Designing a minibinder against an abortive infection protein-like C-terminal domain

The binder covers a mostly helical face of its target, an abortive infection protein-like C-terminal domain-containing protein from Alphaproteobacteria. Leucines and isoleucines form a hydrophobic strip along this face, bordered by histidines and charged residues.

Target sequence: MSLEDTVKRLGLSGVDTEIRRALSQVETDPHAAAQYAANVLEATLKAYLEKKKETFNSNDTLSDLWKTASGLIGLRPVDWDNKDLKKIASGLNNIVDGIMHLRNKKSTAHGRSEEEIRNFVIKPRHARLAIHSAHTVSAYILELM

Starting binder sequence: NDDDKDDEILIAMAEGAYLLLAFYVLGNLKDGLSEEELEKYFKKHFKPIEEFFKEFKEDKKKKKN

A model of the two together, with the target as the first chain:
Amino acid sequence: MSLEDTVKRLGLSGVDTEIRRALSQVETDPHAAAQYAANVLEATLKAYLEKKKETFNSNDTLSDLWKTASGLIGLRPVDWDNKDLKKIASGLNNIVDGIMHLRNKKSTAHGRSEEEIRNFVIKPRHARLAIHSAHTVSAYILELM
Amino acid sequence: NDDDKDDEILIAMAEGAYLLLAFYVLGNLKDGLSEEELEKYFKKHFKPIEEFFKEFKEDKKKKKN
Repeated sequence: MSLEDTVKRLGLSGVDTEIRRALSQVETDPHAAAQYAANVLEATLKAYLEKKKETFNSNDTLSDLWKTASGLIGLRPVDWDNKDLKKIASGLNNIVDGIMHLRNKKSTAHGRSEEEIRNFVIKPRHARLAIHSAHTVSAYILELM
Repeated sequence: NDDDKDDEILIAMAEGAYLLLAFYVLGNLKDGLSEEELEKYFKKHFKPIEEFFKEFKEDKKKKKN
């Protein structure tokens, strides 16, 4: 059963299971664990878009899926008049941006100095933050389905 | 300045996670969880946010040295 099928069929329970799997990898491979957090969020967004009968390209990135979903949900800060809802919208955007940022940094960059590599190596704390953030965003989106 | 941009993005992510977590826990998004379950959820998911900020401050001190 694919990750998308698990999230779609089980909802929060499916997300919980995949998040536990990601957490088991945090200490040995924090980059892979952070990538897995991105995959959980991507699967959740696809399930949301399918529920809303929206089309998306099989090649759409997480950023593409988020732009479509956030527009439908009304999660762009400019879409809200209520200050509390604007804060939530901004928070969700910041989480997605952070997860995308970690995914784009995948591994130690070739050609970087030793100091640059030391300053931005994905650490367990980054992966844990990404994983738990993806869980909270996915839980929120699943409740809107 | 790439390091500063990375830090800004990760800090914003952690702040966003905190705001959403607090909003979620206050029950505004979902009923069906007991107060005890919500407290456990908050403690579990807040810990990585707290750890991020604590270790971020420690890493900044080491870079200055």

The 65-residue binder lays its first helix along the strip and its second against the polar border. All structures and effects described here come from computer prediction, and none has been confirmed by experiment. Each variant is built on, and compared with, the reference, meaning the best design so far. Mutations always refer to the binder.

1. The first mutation is A14N, at a first-helix alanine that rests against target L129. The sequence containing A14N is predicted to bind the target far more loosely. No reliable bound arrangement emerges. Asparagine is larger and more polar than alanine, and probably fits poorly against a leucine that offers its amide no hydrogen bonds.

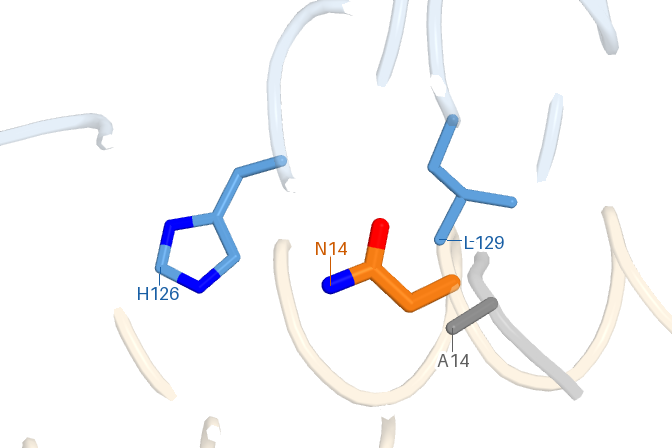
A14N is shown near target H126 and L129, with the old side chain in gray, the new one in orange and target residues in blue. The close-ups each come from a single predicted structure, whose polar contacts are dashed; a bond that most other predictions lack is treated as absent in the text.

2. K63N changes a lysine near the binder's C-terminus that has no lasting contact with the target. When it is introduced, the modelled complex is about as tight as before. The asparagine also stays unengaged, so the lysine's charge appears dispensable. The reference is unchanged.

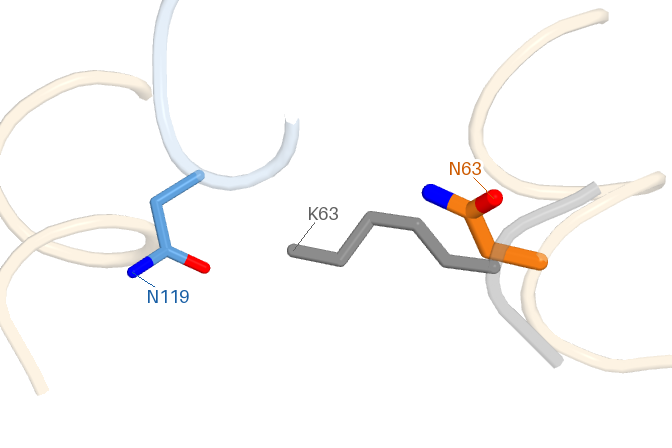
K63N is shown with target N119.

3. L21H replaces a first-helix leucine that only grazes target T136. With L21H, predicted binding comes out far weaker than for the reference. The model cannot place the binder with confidence. So light a contact does not explain the loss, though the leucine may support the binder's own fold or occupy a space unsuited to a polar ring.

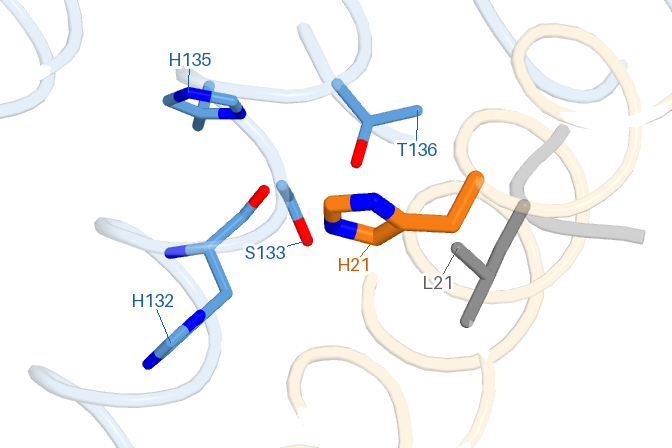
L21H, overlaid on the earlier design's pose, is shown with target H132, S133, H135 and T136.

4. K63Y puts an aromatic ring in place of the same unengaged lysine. In the prediction, this variant looks like neither a better nor a worse binder than the reference. Tyrosine finds no steady partner either, suggesting that the position lies outside the working interface. K63 stays.

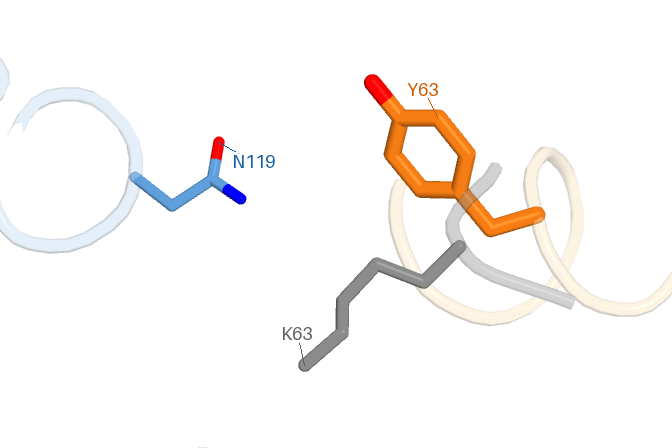
K63Y is shown with target N119.

5. L20F enlarges a first-helix residue that sits among target L92, I95, T136, V137 and Y140. The binder bearing L20F is expected to stick to the target far better than the reference. The ring keeps these neighbours except I95. Elsewhere, binder Y24 and Y41 reach target T136, the latter through a hydrogen bond, and binder F52 meets target R125. Phenylalanine probably fills the hydrophobic hollow more completely and helps seat both helices. This variant becomes the reference.

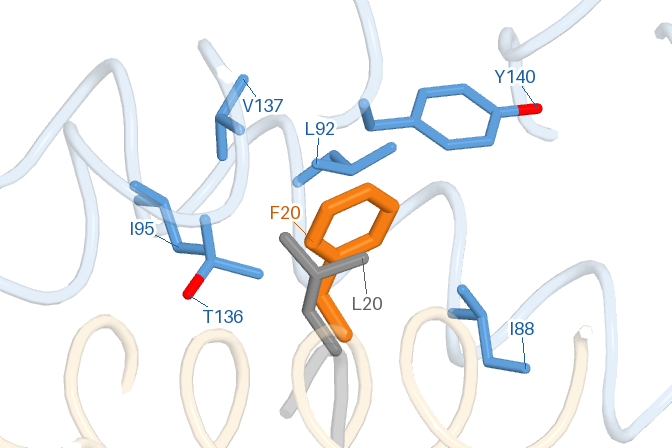
L20F is shown among target I88, L92, I95, T136, V137 and Y140.

6. Y24W and P48E are made together. Y24, in the first helix, lies against target T136, A139 and Y140 and hydrogen-bonds to E143, while P48, in the second, rests on target R128 and H132. The sequence containing both is predicted to bind far more loosely. Its position on the target becomes uncertain. Tryptophan lacks the tyrosine hydroxyl, and glutamate replaces a compact ring with a flexible, charged chain. Either or both could be responsible.

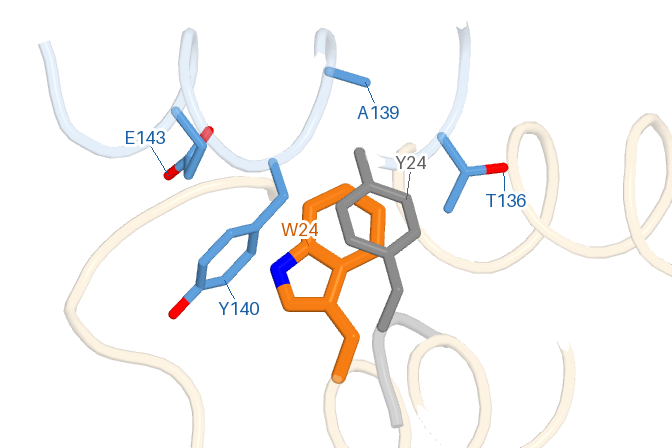
Y24W is shown with target T136, A139, Y140 and E143.

7. H45F alters a second-helix histidine that hydrogen-bonds to target H132 and leans on H135. When it is introduced, the computed complex is much weaker. Phenylalanine still touches H135, but the bond to H132 is gone. The site seems to need the histidine's polar nitrogens as well as a flat ring.

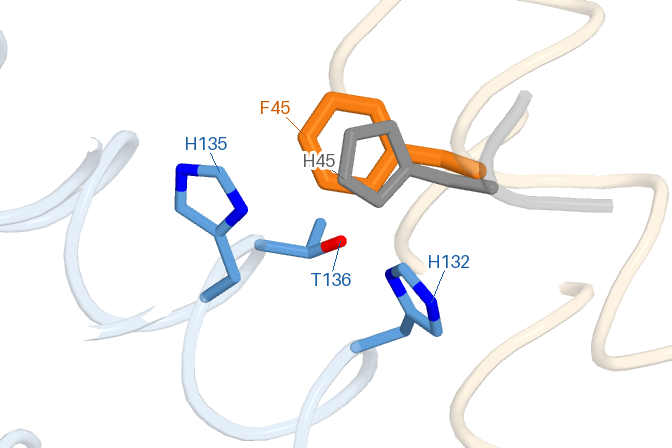
H45F is shown with target H132, H135 and T136.

8. P48Y changes only the proline that lies against target R128 and H132. With P48Y, predicted binding comes out weaker than for the reference. Tyrosine keeps the contact with H132 but loses R128. The compact proline may fit this spot better, or may shape the second helix in a useful way.

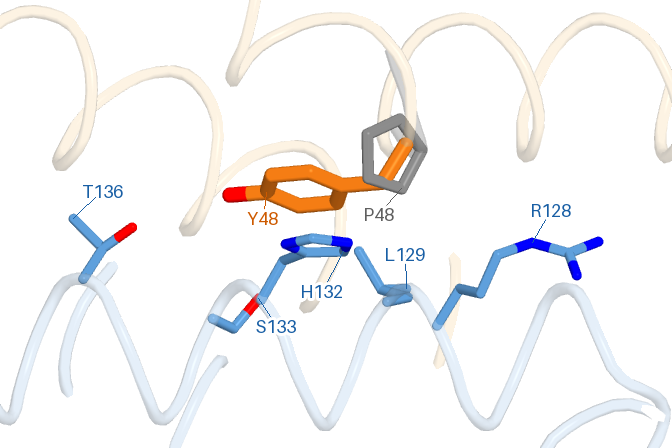
P48Y is shown near target R128, L129 and H132.

9. H45R substitutes a long, positively charged side chain for the histidine bonded to target H132. In the model, this variant looks like a worse binder than the reference. Arginine hydrogen-bonds to target H135 instead, and binder Y41 loses its bond to target T136. Hydrogen-bonding ability alone thus appears insufficient, and the histidine's size and geometry probably matter too.

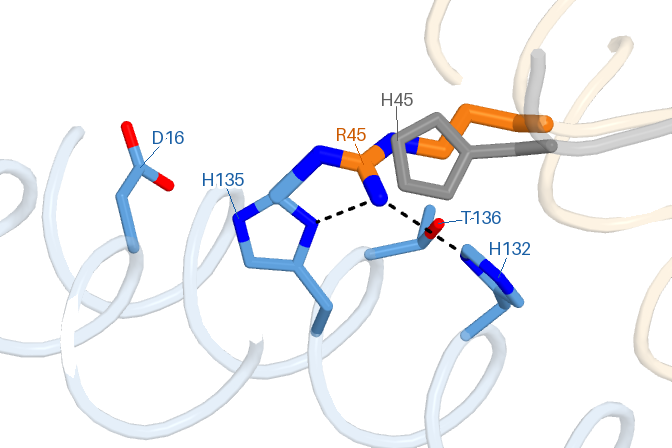
H45R is shown with target H132, H135 and T136.

10. F20P replaces the ring nestled among target L92, T136, V137 and Y140. The binder bearing F20P is expected to stick far worse than the reference. No dependable complex is found. Proline would leave much of the hollow empty and, lacking a backbone amide hydrogen, would probably distort the first helix.

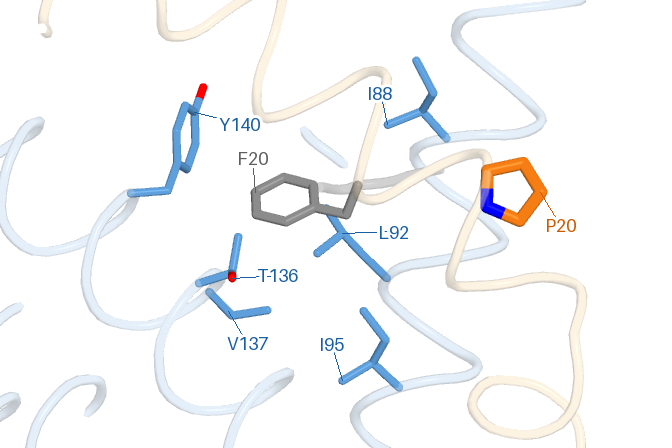
F20P, overlaid on the earlier design's pose, is shown with target L92, T136, V137 and Y140.

11. F52H changes a second-helix ring that contacts target R125, H126 and L129. The sequence containing F52H is predicted to bind far more loosely. The model settles on no convincing placement. The smaller, more polar histidine is probably a poor cover for L129 and the hydrocarbon stem of R125.

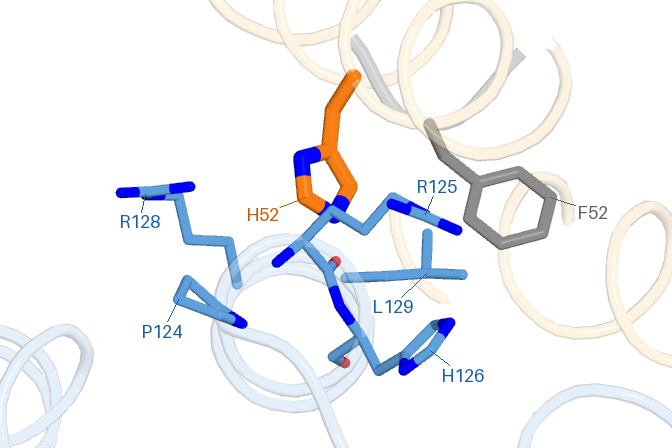
F52H, overlaid on the earlier design's pose, is shown with target R125, H126 and L129.

12. L29N affects a first-helix leucine that touches target Y140 in the starting design but has no steady partner in the current reference. When it is introduced, the modelled complex is essentially no different. Asparagine makes no lasting contact either, which probably explains the tolerance. L29 is retained.

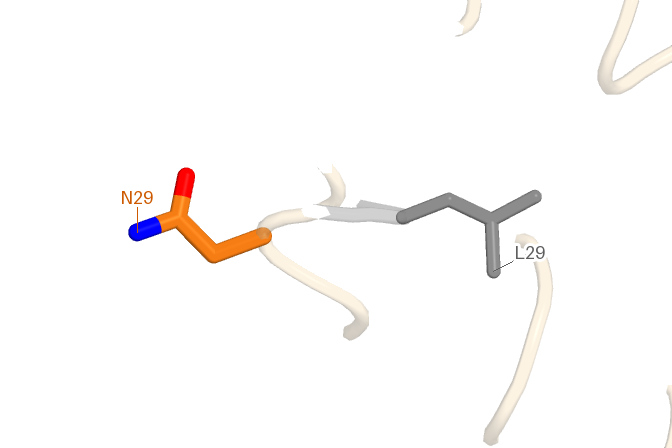
L29N is shown with the old binder overlaid on the new pose and no target residue close enough to draw.

13. F56E and K63L are made together in the second helix, where neither original residue holds a steady target contact. With this pair, predicted binding comes out stronger than for the reference. E56 forms a salt bridge with target R125, L63 remains unengaged, and binder L19 loses contact with target K87. The salt bridge is a plausible cause, especially as earlier mutations at position 63 have little effect, but neither change is tested alone. Both enter the new reference.

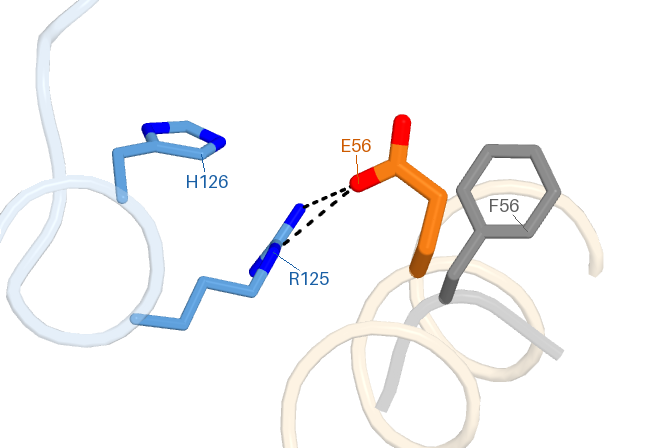
F56E is shown with target R125 and H126.

14. H45F is now made in this updated reference, where the histidine hydrogen-bonds to target H132 and lies against both H132 and H135. In the prediction, the variant looks like a far worse binder. Phenylalanine merely brushes target H132 and T136, while binder Y41 loses its packing against H135 and its hydrogen bonds to H135 and T136. As in variant 7, the bond to H132 disappears, and here the histidine also seems to hold Y41 in position.

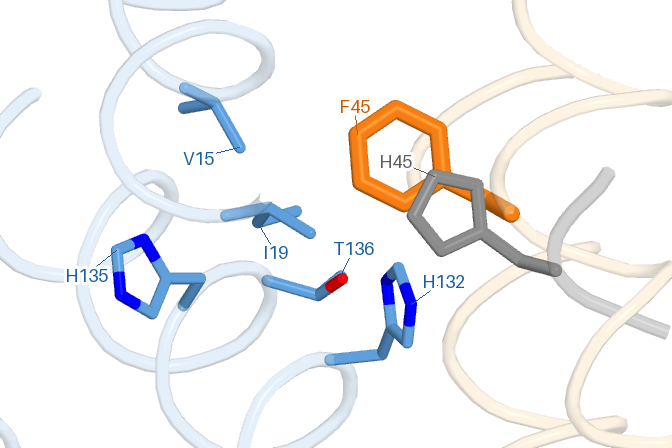
H45F is shown beside target H132, H135 and T136.

15. L33K changes a leucine in the loop between the binder's helices, which has no persistent contact with the target. The binder bearing L33K is expected to stick better than the reference. Lysine has no steady partner either, so contacts do not explain the gain, although a charged residue may suit the loop better. The mutation is carried forward.

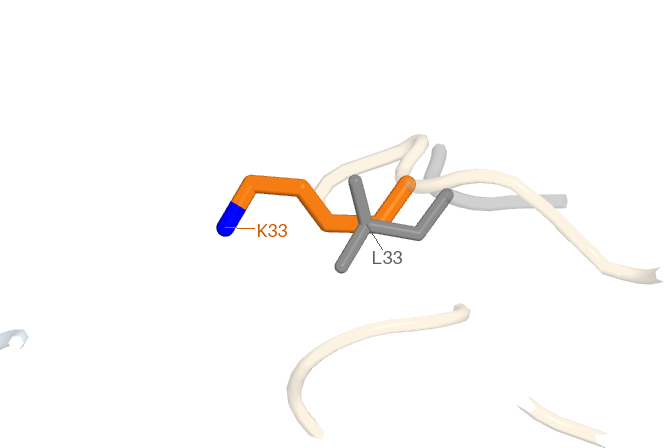
L33K is shown with no target residue close enough to draw.

16. L19I and K44E are made together. L19, in the first helix, again touches target K87 in this reference, and K44, in the second, only skims target H132. The sequence containing both is predicted to bind about as tightly as the reference. I19 contacts target I88 instead, while E44 stays at the fringe of H132. Both positions may be tolerant, though opposing effects could cancel. Neither mutation is kept.

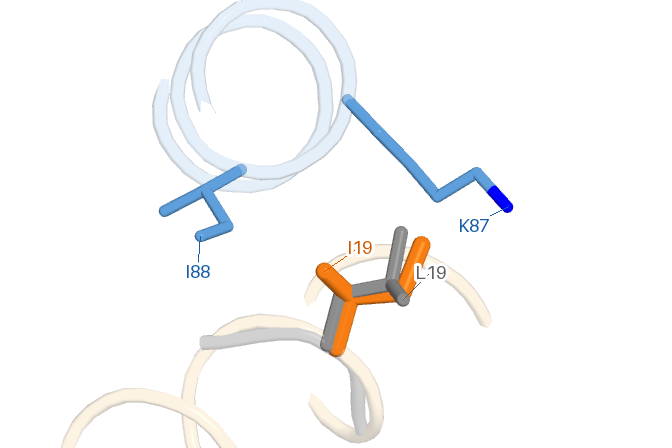
L19I is shown with target K87 and I88.

The best design is variant 15, which carries L20F, L33K, F56E and K63L. It has a confidently modelled interface and is predicted to bind far better than the starting design.

Final binder sequence: NDDDKDDEILIAMAEGAYLFLAFYVLGNLKDGKSEEELEKYFKKHFKPIEEFFKEEKEDKKKLKN

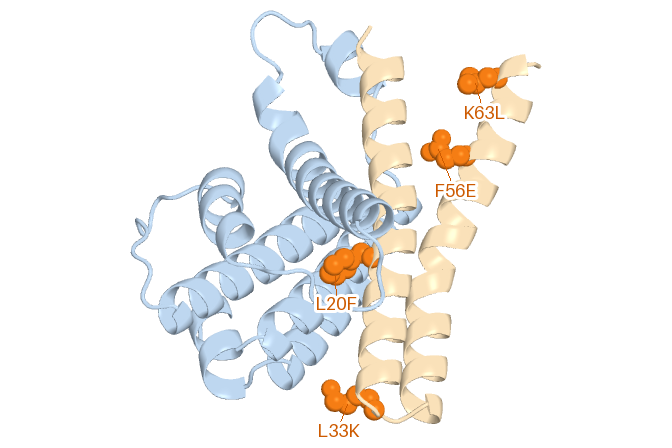
The final complex is shown with the target in pale blue, the binder in pale orange and the side chains that differ from the start as orange spheres.

The predictions favor a hydrophobic first helix, with phenylalanine at binder position 20 filling the hollow formed by target L92, I95, T136, V137 and Y140. They also favor a small alanine at 14 and phenylalanine at 52 against target L129, and leucine at 21. Binder M13 and F23 extend the nonpolar contact, although neither is tested.

Along the polar border, the predictions favor histidine at binder position 45, bonded to target H132, with Y41 reaching target H135 and T136 and a compact proline at 48. In the final model, binder Y24 hydrogen-bonds to target E143, while the acidic E51, E55, E56 and D59 pair with the target's basic patch of K123, R125 and R128. Away from the interface, lysine is preferred to leucine at 33, and positions 29 and 63 appear tolerant. The changes to avoid, on these predictions, are polar replacements at 14, 21 and 52, proline at 20, phenylalanine or arginine at 45, tyrosine at 48, and Y24W combined with P48E.